Changes to a minibinder against a CZB domain-containing protein

The target was a CZB domain-containing protein from Nitrogeniibacter aestuarii.

Target sequence: MSVLNWFKRIVGGEDIPAEANAPSDGTASLHGLDVMATIDAHMAWKSRLESFIRGQSDETLKIENIRPDNLCSLGQWIYGEGHDHFGHLPVFKQVRQEHARFHLCAARTLDLAAQEGEARALEELNRGDYSRASQRVKHLLAQLYLEAKNEHP

Starting binder sequence: SLEKDIKQFFIDLGMLAKLVVESYKNLKLAGGSNEEFNKKNLEGNIKRFTDFYERDSRKLEEKAKRLQ

The predicted pose of the binder on its target:
């Protein structure tokens, strides 16, 4: 029996939950980390860097504030609550490694903008090491969330 | 409750679907050396989506049967 048919049977009665009809405001939560919000923030980082590289941002981005992997909210979680609760999982170690690489790639992208120009930096942002690291972090965060759910249902 | 579990199932499925869509967009913009990475990334996101759907929908079906 498919979950769709099962779902139709459940919701076909008079007790249809209101939450089933609304877009969810809920979270994929992991001991103080909202995984969906974190993934969304990483997607927004690309736009933030692109705007800066194109000269379309009033923001001052400094490489010394971007290269370290421990200053952002995800980094603080990785070295705090995340480590305490999930440090035993191999996938957690992969999240930490790729997140650190993401920060190095972000810093390199800004350095490319200064040294080689806008076009080269945008290539790195869209098709280079930054793009690959960013995608790996999001992939691994989703994997971590699902593995953590299965270990502690 | 079963209601809460159903809601969470769709929240999680929605998160995984977002990653599939993003990886598809990235593959369509990819070229040259980045194409193989993006193909693997899309395949991985699709597998995670389908594995979750199959496993967790079965858990919901089992829970619903216990209520009958």
């Amino acid at each position: 029996m498919s979950v769709l048919n099962w779902f139709k049977r459940i919701v076909g009665g008079e007790d249809i939950p209101a939450e089933a009809n609304a877009p969810s405001d809920g979270t994929a939560s992991l001991h103080g980390l909202d995984v969906m919000a974190t993934i969304d923030a990483h997607m927004a980082w690309k736009s933030r860097l692109e705007s800066f590289i194109r000269g379309q941002s009033d923001e001052t981005l400094k490489i010394e504030n971007i290269r370290p992997d421990n200053l952002c909210s995800l980094g603080q979680w990785i070295y705090g609550e995340g480590h305490d609760h999930f440090g035993h999982l191999p996938v957690f170690k992969q999240v930490r490694q790729e997140h650190a690489r993401f920060h190095l790639c972000a810093a390199r992208t800004l350095d490319l903008a200064a040294q080689e120009g806008e076009a080269r930096a945008l290539e790195e942002l869209n098709r280079g090491d930054y793009s690959r690291a960013s995608q790996r972090v999001k992939h691994l965060l989703a994997q971590l969330y699902l593995e953590a759910k299965n270990e502690h249902p | 409750s079963l209601e809460k579990d159903i809601k969470q199932f769709f929240i999680d499925l929605g998160m995984l679907a977002k990653l599939v869509v993003e990886s598809y967009k990235n593959l369509k913009l990819a070229g040259g050396s980045n194409e193989e990475f993006n193909k693997k990334n899309l395949e991985g996101n699709i597998k995670r989506f389908t594995d979750f759907y199959e496993r967790d929908s079965r858990k919901l079906e089992e829970k619903a049967k216990r209520l009958q």

All structures and binding outcomes described here were predicted by computer, and none was measured.

The first step changed the binder's first helix with D12->E and E22->W. D12 had hydrogen-bonded to target Y145 and formed a salt bridge with K149, while E22 lay against target M43 and paired with K138. The variant underperformed the starting design in silico. E12 kept the aspartate's interactions, and W22 rested against target M43, Q135 and K138 but could not form a salt bridge. That missing charge pair was a plausible cause, although binder M15 also lost contact with target Y145, and binder N26 lost its hydrogen bond to target Q135.

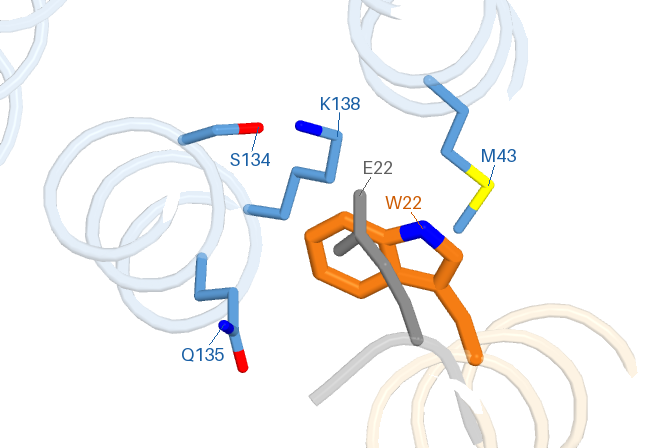
E22->W near target M43, S134, Q135 and K138, with the old side chain in gray, the new one in orange and the target's residues in blue. Each close-up shows one of several predicted models, with close polar atoms joined by dashes; the text counts only contacts that most of the models share.

Step 2 combined E22->D, at the same site beside target M43 and K138, with N41->T in the binder's second helix, where the asparagine had hydrogen-bonded to target Q135. This pair was computed to be favorable and became the running best. D22 preserved both the M43 contact and the salt bridge, T41 only grazed Q135, and binder M15 gained a contact with target V35. A shorter acid may have held the charge pair with less flexibility, but neither change was tested alone.

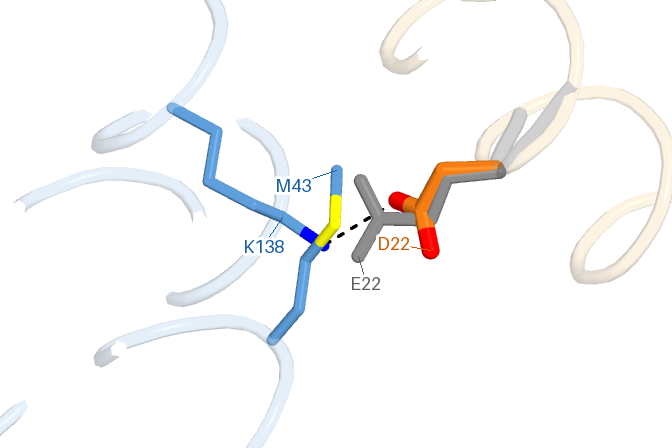
E22->D with target M43 and K138.

Step 3 made Q8->S and N34->E. Binder Q8 had hydrogen-bonded to target Y145 and the backbone of T27, and N34, in the binder's loop, to target R132 and the backbone of R127. The result was a predicted loss. E34 formed a salt bridge with R132 but gave up the backbone bond, and S8, probably too short to reach either former partner, merely brushed target K149. The new charge pair apparently did not offset the lost hydrogen bonds.

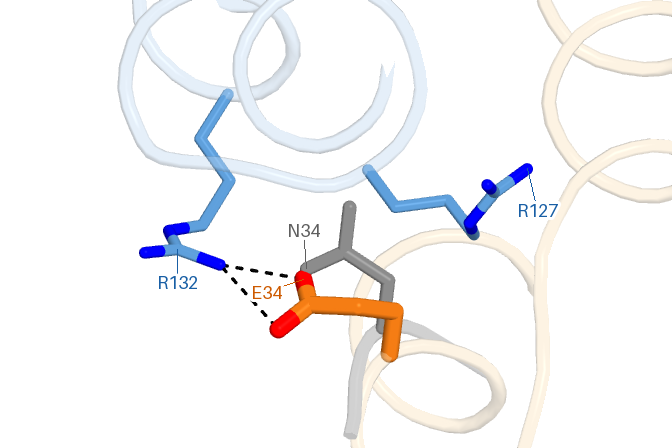
N34->E with target R127 and R132.

In step 4, D12->K reversed the binder's charge beside target Y145 and K149, and F52->Y added a hydroxyl to a second-helix ring that lay against target L146. The variant was computed to be strongly unfavorable, and no reliable binding arrangement emerged. Repulsion between K12 and target K149 was a likely reason, though a polar group beside the leucine could also have contributed.

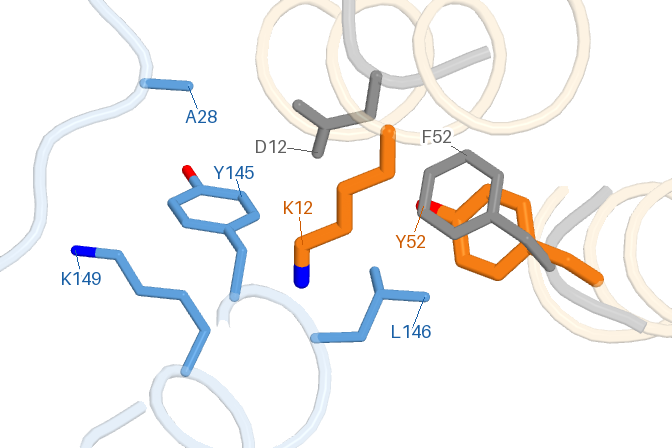
D12->K and F52->Y with target A28, Y145, L146 and K149.

Step 5 applied I11->A and M15->E to the first helix. I11 had rested on target loop residues P23, G26 and T27, and M15 had sat among target V35, M36, I39, A142 and Y145. A large predicted loss followed, and the binder could not be placed with certainty. Burying a carboxylate in that hydrophobic pocket would be costly, and alanine would cover less of the loop.

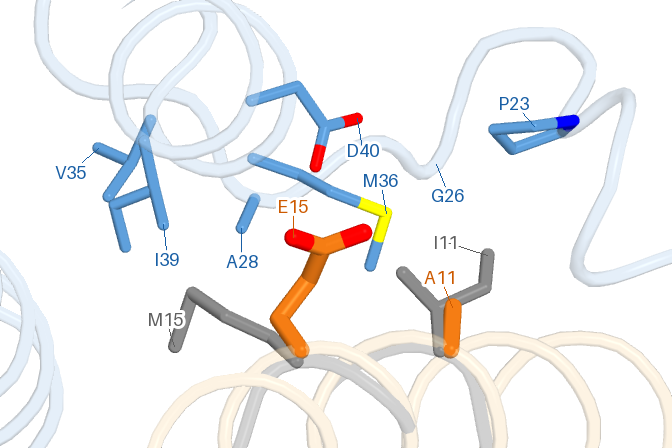
M15->E and I11->A with target P23, G26, A28, V35, M36, I39 and D40.

Step 6 introduced N26->Q and N38->R on either side of the binder's loop. N26 had touched target Q135, and N38 had hydrogen-bonded to it. The variant fell far below the running best in silico. Q26 still touched Q135, whereas R38 bonded instead to the backbone of target N126. Losing the Q135 bond, and adding positive charge near target R127, may have accounted for the drop.

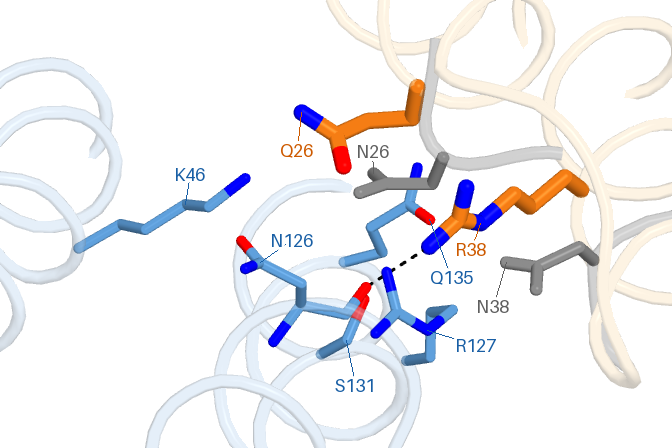
N26->Q and N38->R with target K46, N126, R127, S131 and Q135.

Step 7 trimmed the second helix with F49->A and E54->A. F49 had only grazed target W6, and E54 had no consistent partner on the target. The prediction was essentially unchanged, and the running best was kept. Neither alanine engaged the target, which suggested that the original side chains contributed little in this pose.

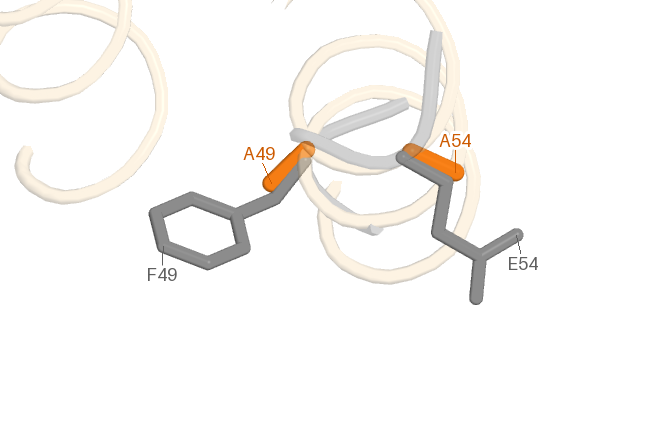
F49->A and E54->A, with no target residue near enough to be drawn.

Step 8 made F37->Y and Y53->F, both in the second helix. F37 had lain across target R132, Q135 and R136, while Y53 made no lasting target contact. These changes were computed to be unfavorable. Y37 retained only R132, and binder M15 lost target V35, although F53 reached target V3 and W6. The added hydroxyl may have displaced ring 37 from its seat along the target's side chains.

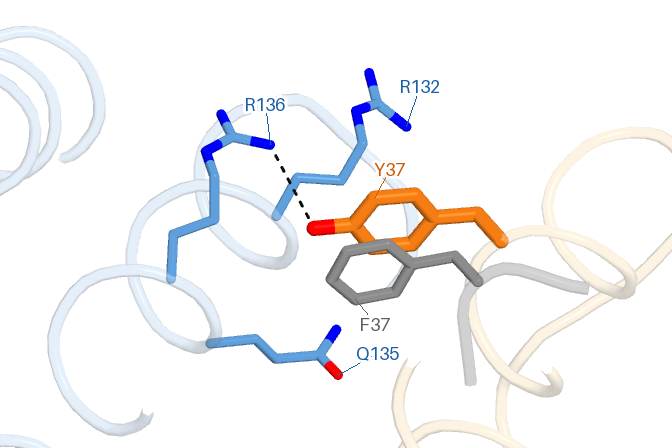
F37->Y with target R132, Q135 and R136.

Step 9 paired L19->Q with F37->Q. L19, in the first helix, had nestled against target I39 and K138, and F37 had covered target R132, Q135 and R136. The predicted loss was large, and the complex had no dependable geometry. Both changes put a polar amide in place of a nonpolar contact, so either could have been responsible.

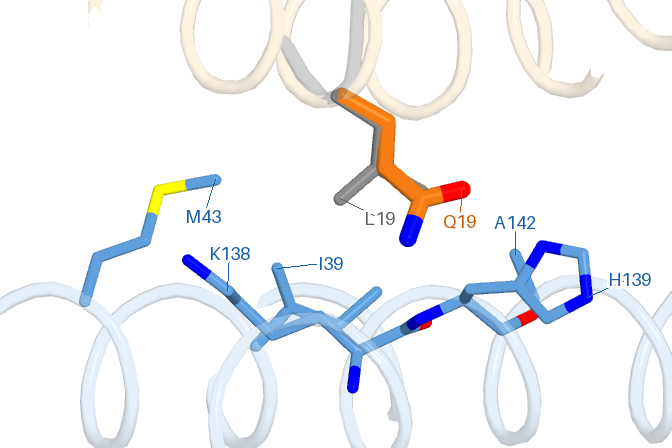
L19->Q with target I39, M43, K138, H139 and A142.

Step 10 tested F10->M and L29->A in the first helix. F10 had no regular target contact, and L29 took part in a backbone hydrogen bond with target R127. The variant performed on a par with the running best in silico and was not adopted. M10 stayed free of the target and A29 made only slight contact with R127, so neither original side chain seemed essential.

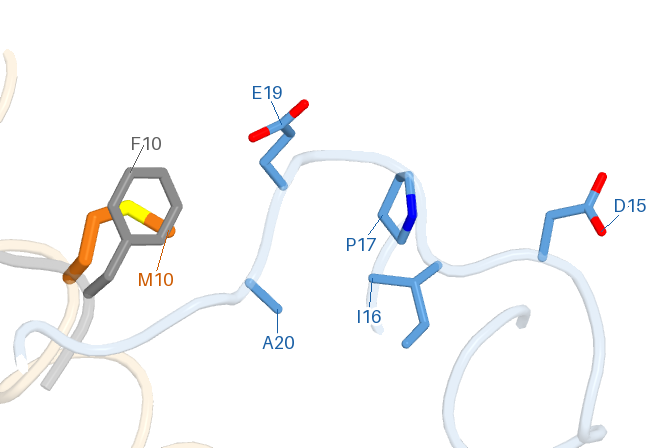
F10->M with target D15, I16, P17, E19 and A20.

In step 11, L19->H altered the binder's contact with target I39 and K138, and I46->V shortened a second-helix residue that had no stable target partner. The pair was computed to be highly unfavorable, leaving the binder's position uncertain. The histidine was the likelier cause, since a rigid, polar ring is a poor substitute for leucine against an isoleucine and the hydrocarbon stem of a lysine.

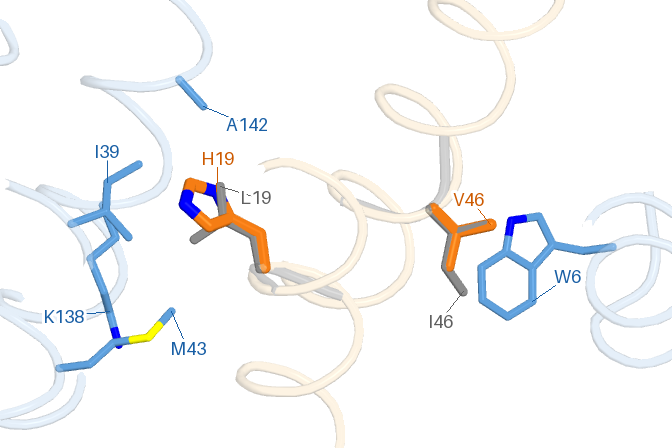
L19->H and I46->V with target W6, I39, M43, K138 and A142.

Step 12 combined M15->A, in the pocket lined by target V35, M36, I39, A142 and Y145, with F49->Y, at the ring that skimmed target W6. The variant underperformed by a wide margin in silico and yielded no trustworthy pose. Alanine would leave the pocket largely empty. Together with step 5, this suggested that position 15 needed bulk as well as nonpolar character.

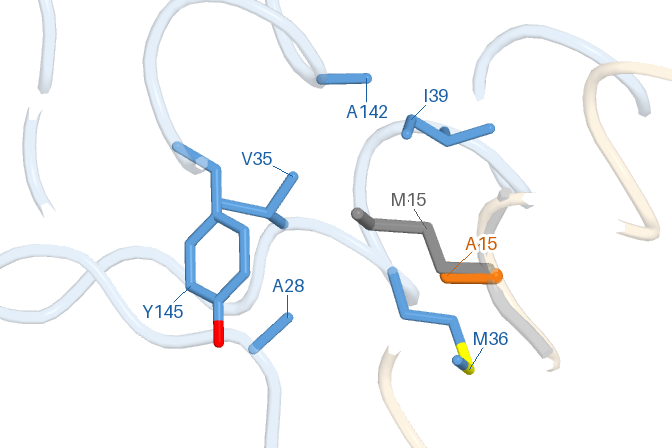
M15->A with target A28, V35, M36, I39, A142 and Y145.

Step 13 made F10->T and K59->L. F10 was not engaged with the target, and K59, late in the second helix, made marginal contact with target N150. The computed outcome was neutral, and the running best stood. Neither replacement held a target contact, consistent with both sites lying at the margin of the interface.

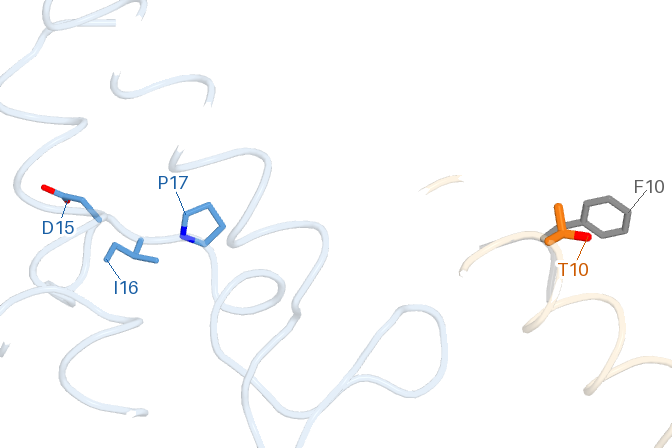
F10->T with target D15, I16 and P17.

Step 14 introduced L19->E, beside target I39 and K138, and E54->Y, at a position clear of the target. Another large predicted loss resulted, with no well-defined complex. Any attraction to K138 apparently failed to compensate for placing a charge against I39. All three polar replacements of L19 had thus accompanied severe predicted losses, each with a different second change, which pointed to the leucine.

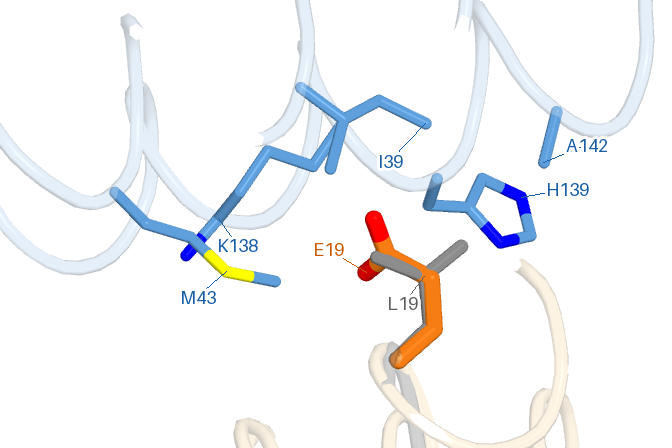
L19->E with target I39, M43, K138, H139 and A142.

Step 15 applied F10->I and E54->R to two binder residues without persistent target contacts. There was no appreciable predicted gain or loss, and the changes were not kept. Neither new side chain engaged the target, which probably explained why even a charge reversal was tolerated.

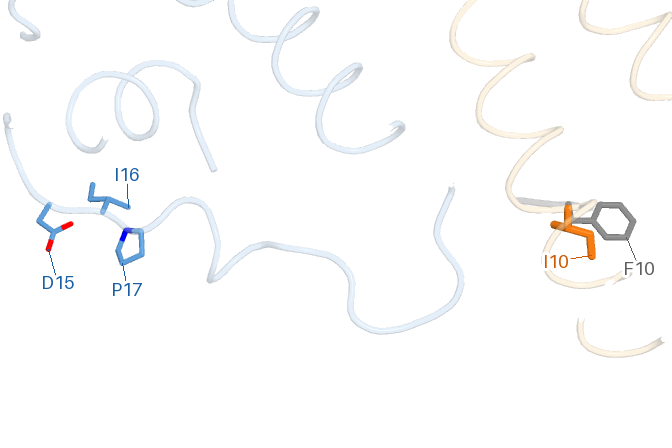
F10->I with target D15, I16 and P17.

Step 16 joined I11->A, facing target P23, G26 and T27, with L16->Y, where the leucine had lain against target L146. The variant was computed to be markedly unfavorable. A11 scarcely reached target S24 and G26, while Y16 touched target A142 and hydrogen-bonded to the backbones of A142 and L146. Binder Q8 lost its bond to target Y145, and binder M15 and R48 lost their contacts with target A142 and L146, respectively. The larger ring may have crowded its neighbors while the alanine loosened the hold on the loop.

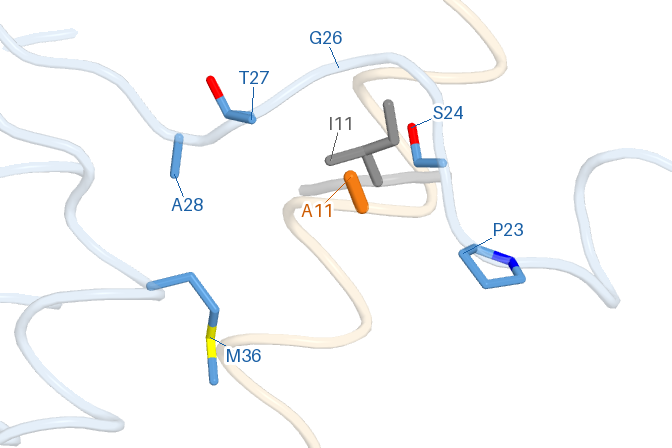
I11->A with target P23, S24, G26, T27, A28 and M36.

Step 17 made F37->W, over target R132, Q135 and R136, and I46->L, at a site without a regular target partner. The variant roughly matched the running best in silico and was set aside. W37 preserved the phenylalanine's contacts, and L46 remained unengaged. Binder N26 gained a hydrogen bond to target S131, while binder N34 no longer lay against target R127. Position 37 therefore seemed to accept a larger ring, and the trouble in step 8 was unlikely to be size alone.

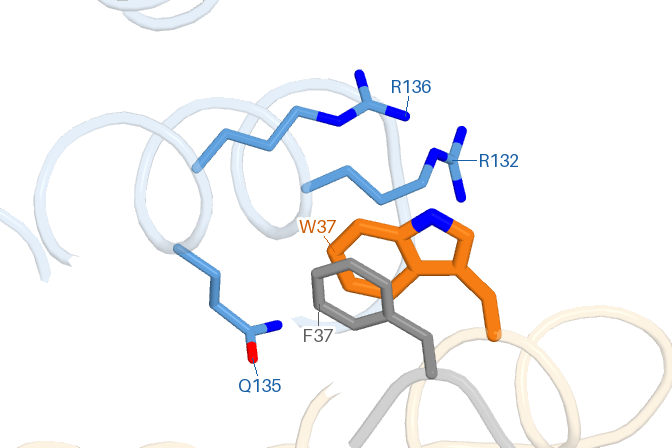
F37->W with target R132, Q135 and R136.

Step 18 changed the second helix with T41->M and T50->E. T41 had only grazed target Q135, and T50 had no sustained contact. This variant outperformed the running best in silico and replaced it. M41 lay against target Q135 and H139, whereas E50 did not engage the target. Binder K7 reached target E19 and binder F9 and F10 reached target W6, although binder M15 lost target V35. The long, flexible methionine plausibly filled space that threonine had left open, but its effect was not isolated.

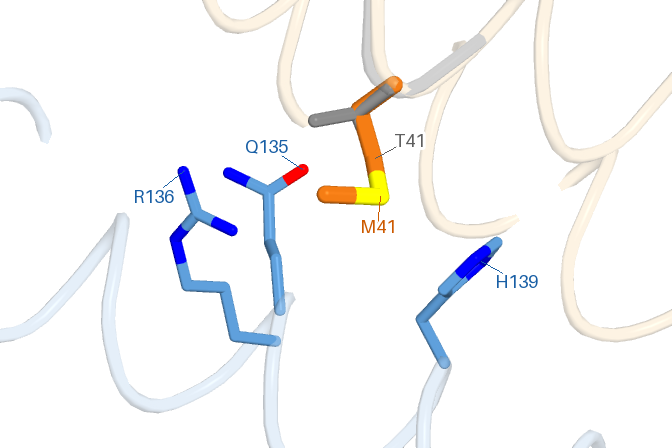
T41->M with target Q135, R136 and H139.

Step 19 combined R48->M and F49->Y in the same helix. R48 had hydrogen-bonded to target H139 and Q143 and lain against L146, while F49 now had no steady partner. The outcome was a predicted gain, and both changes were kept. The pose shifted, with M48 contacting target H139, A142, Q143 and L146, and Y49 meeting target W6. Binder M41, L42 and I46 gained target R136, V3 and W6, respectively, while the recent contacts of binder K7, F9 and F10 disappeared. Methionine may have suited this partly nonpolar surface better than a charged arginine, though the shift prevented crediting either change alone. The presence of Y49 here also made M15->A the likelier cause of the loss in step 12.

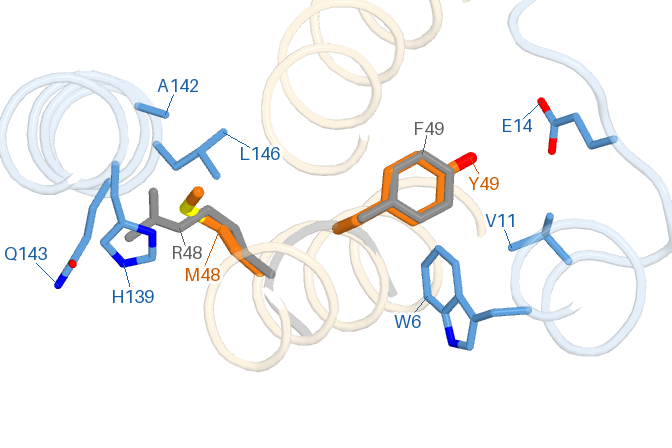
R48->M and F49->Y with target W6, V11, E14, H139, A142, Q143 and L146.

The design from step 19 was the best overall. It carried E22->D, N41->M (by way of threonine), R48->M, F49->Y and T50->E, far outperformed the starting design in silico, and had a confidently predicted interface.

Final binder sequence: SLEKDIKQFFIDLGMLAKLVVDSYKNLKLAGGSNEEFNKKMLEGNIKMYEDFYERDSRKLEEKAKRLQ

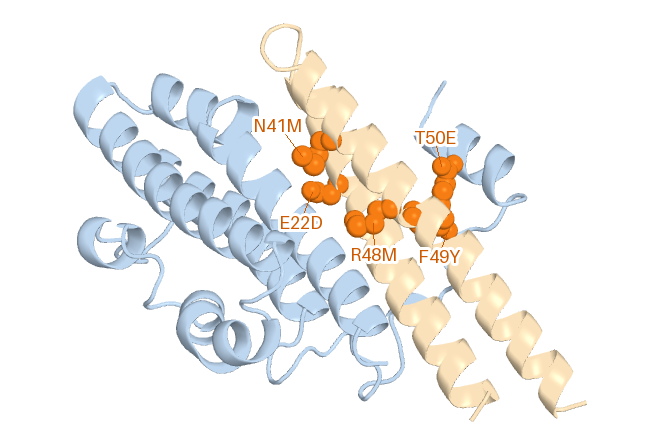
The whole final complex, with the target in pale blue, the binder in pale orange and the side chains that differ from the start as orange spheres.

Although changes were always tested in pairs, the predictions favored a consistent nonpolar core on the binder: M15 in the pocket of target M36, I39, A142 and Y145, L19 against target I39 and K138, I11 on the loop at target G26, and L16 and F52 against target L146. On the second helix they favored phenylalanine or tryptophan at 37 over target R132, Q135 and R136, and methionines at 41 and 48 around target H139. Binder I46, Y49 and E50 met target W6 in the final pose, with their individual value unresolved.

Around that core, the predictions favored acids at binder positions 12 and 22, facing target K149 and K138, and hydrogen-bonding amides at 8, 34 and 38, facing target T27 and Y145, R132, and Q135, respectively. Positions 10, 29 and 59 tolerated the replacements tried, and 54 tolerated alanine and arginine. The predictions argued against alanine at 11 or 15, charge or polarity at 15 or 19, positive residues at 12 or 38, and, less firmly, tryptophan at 22 or tyrosine at 16, 37 or 52.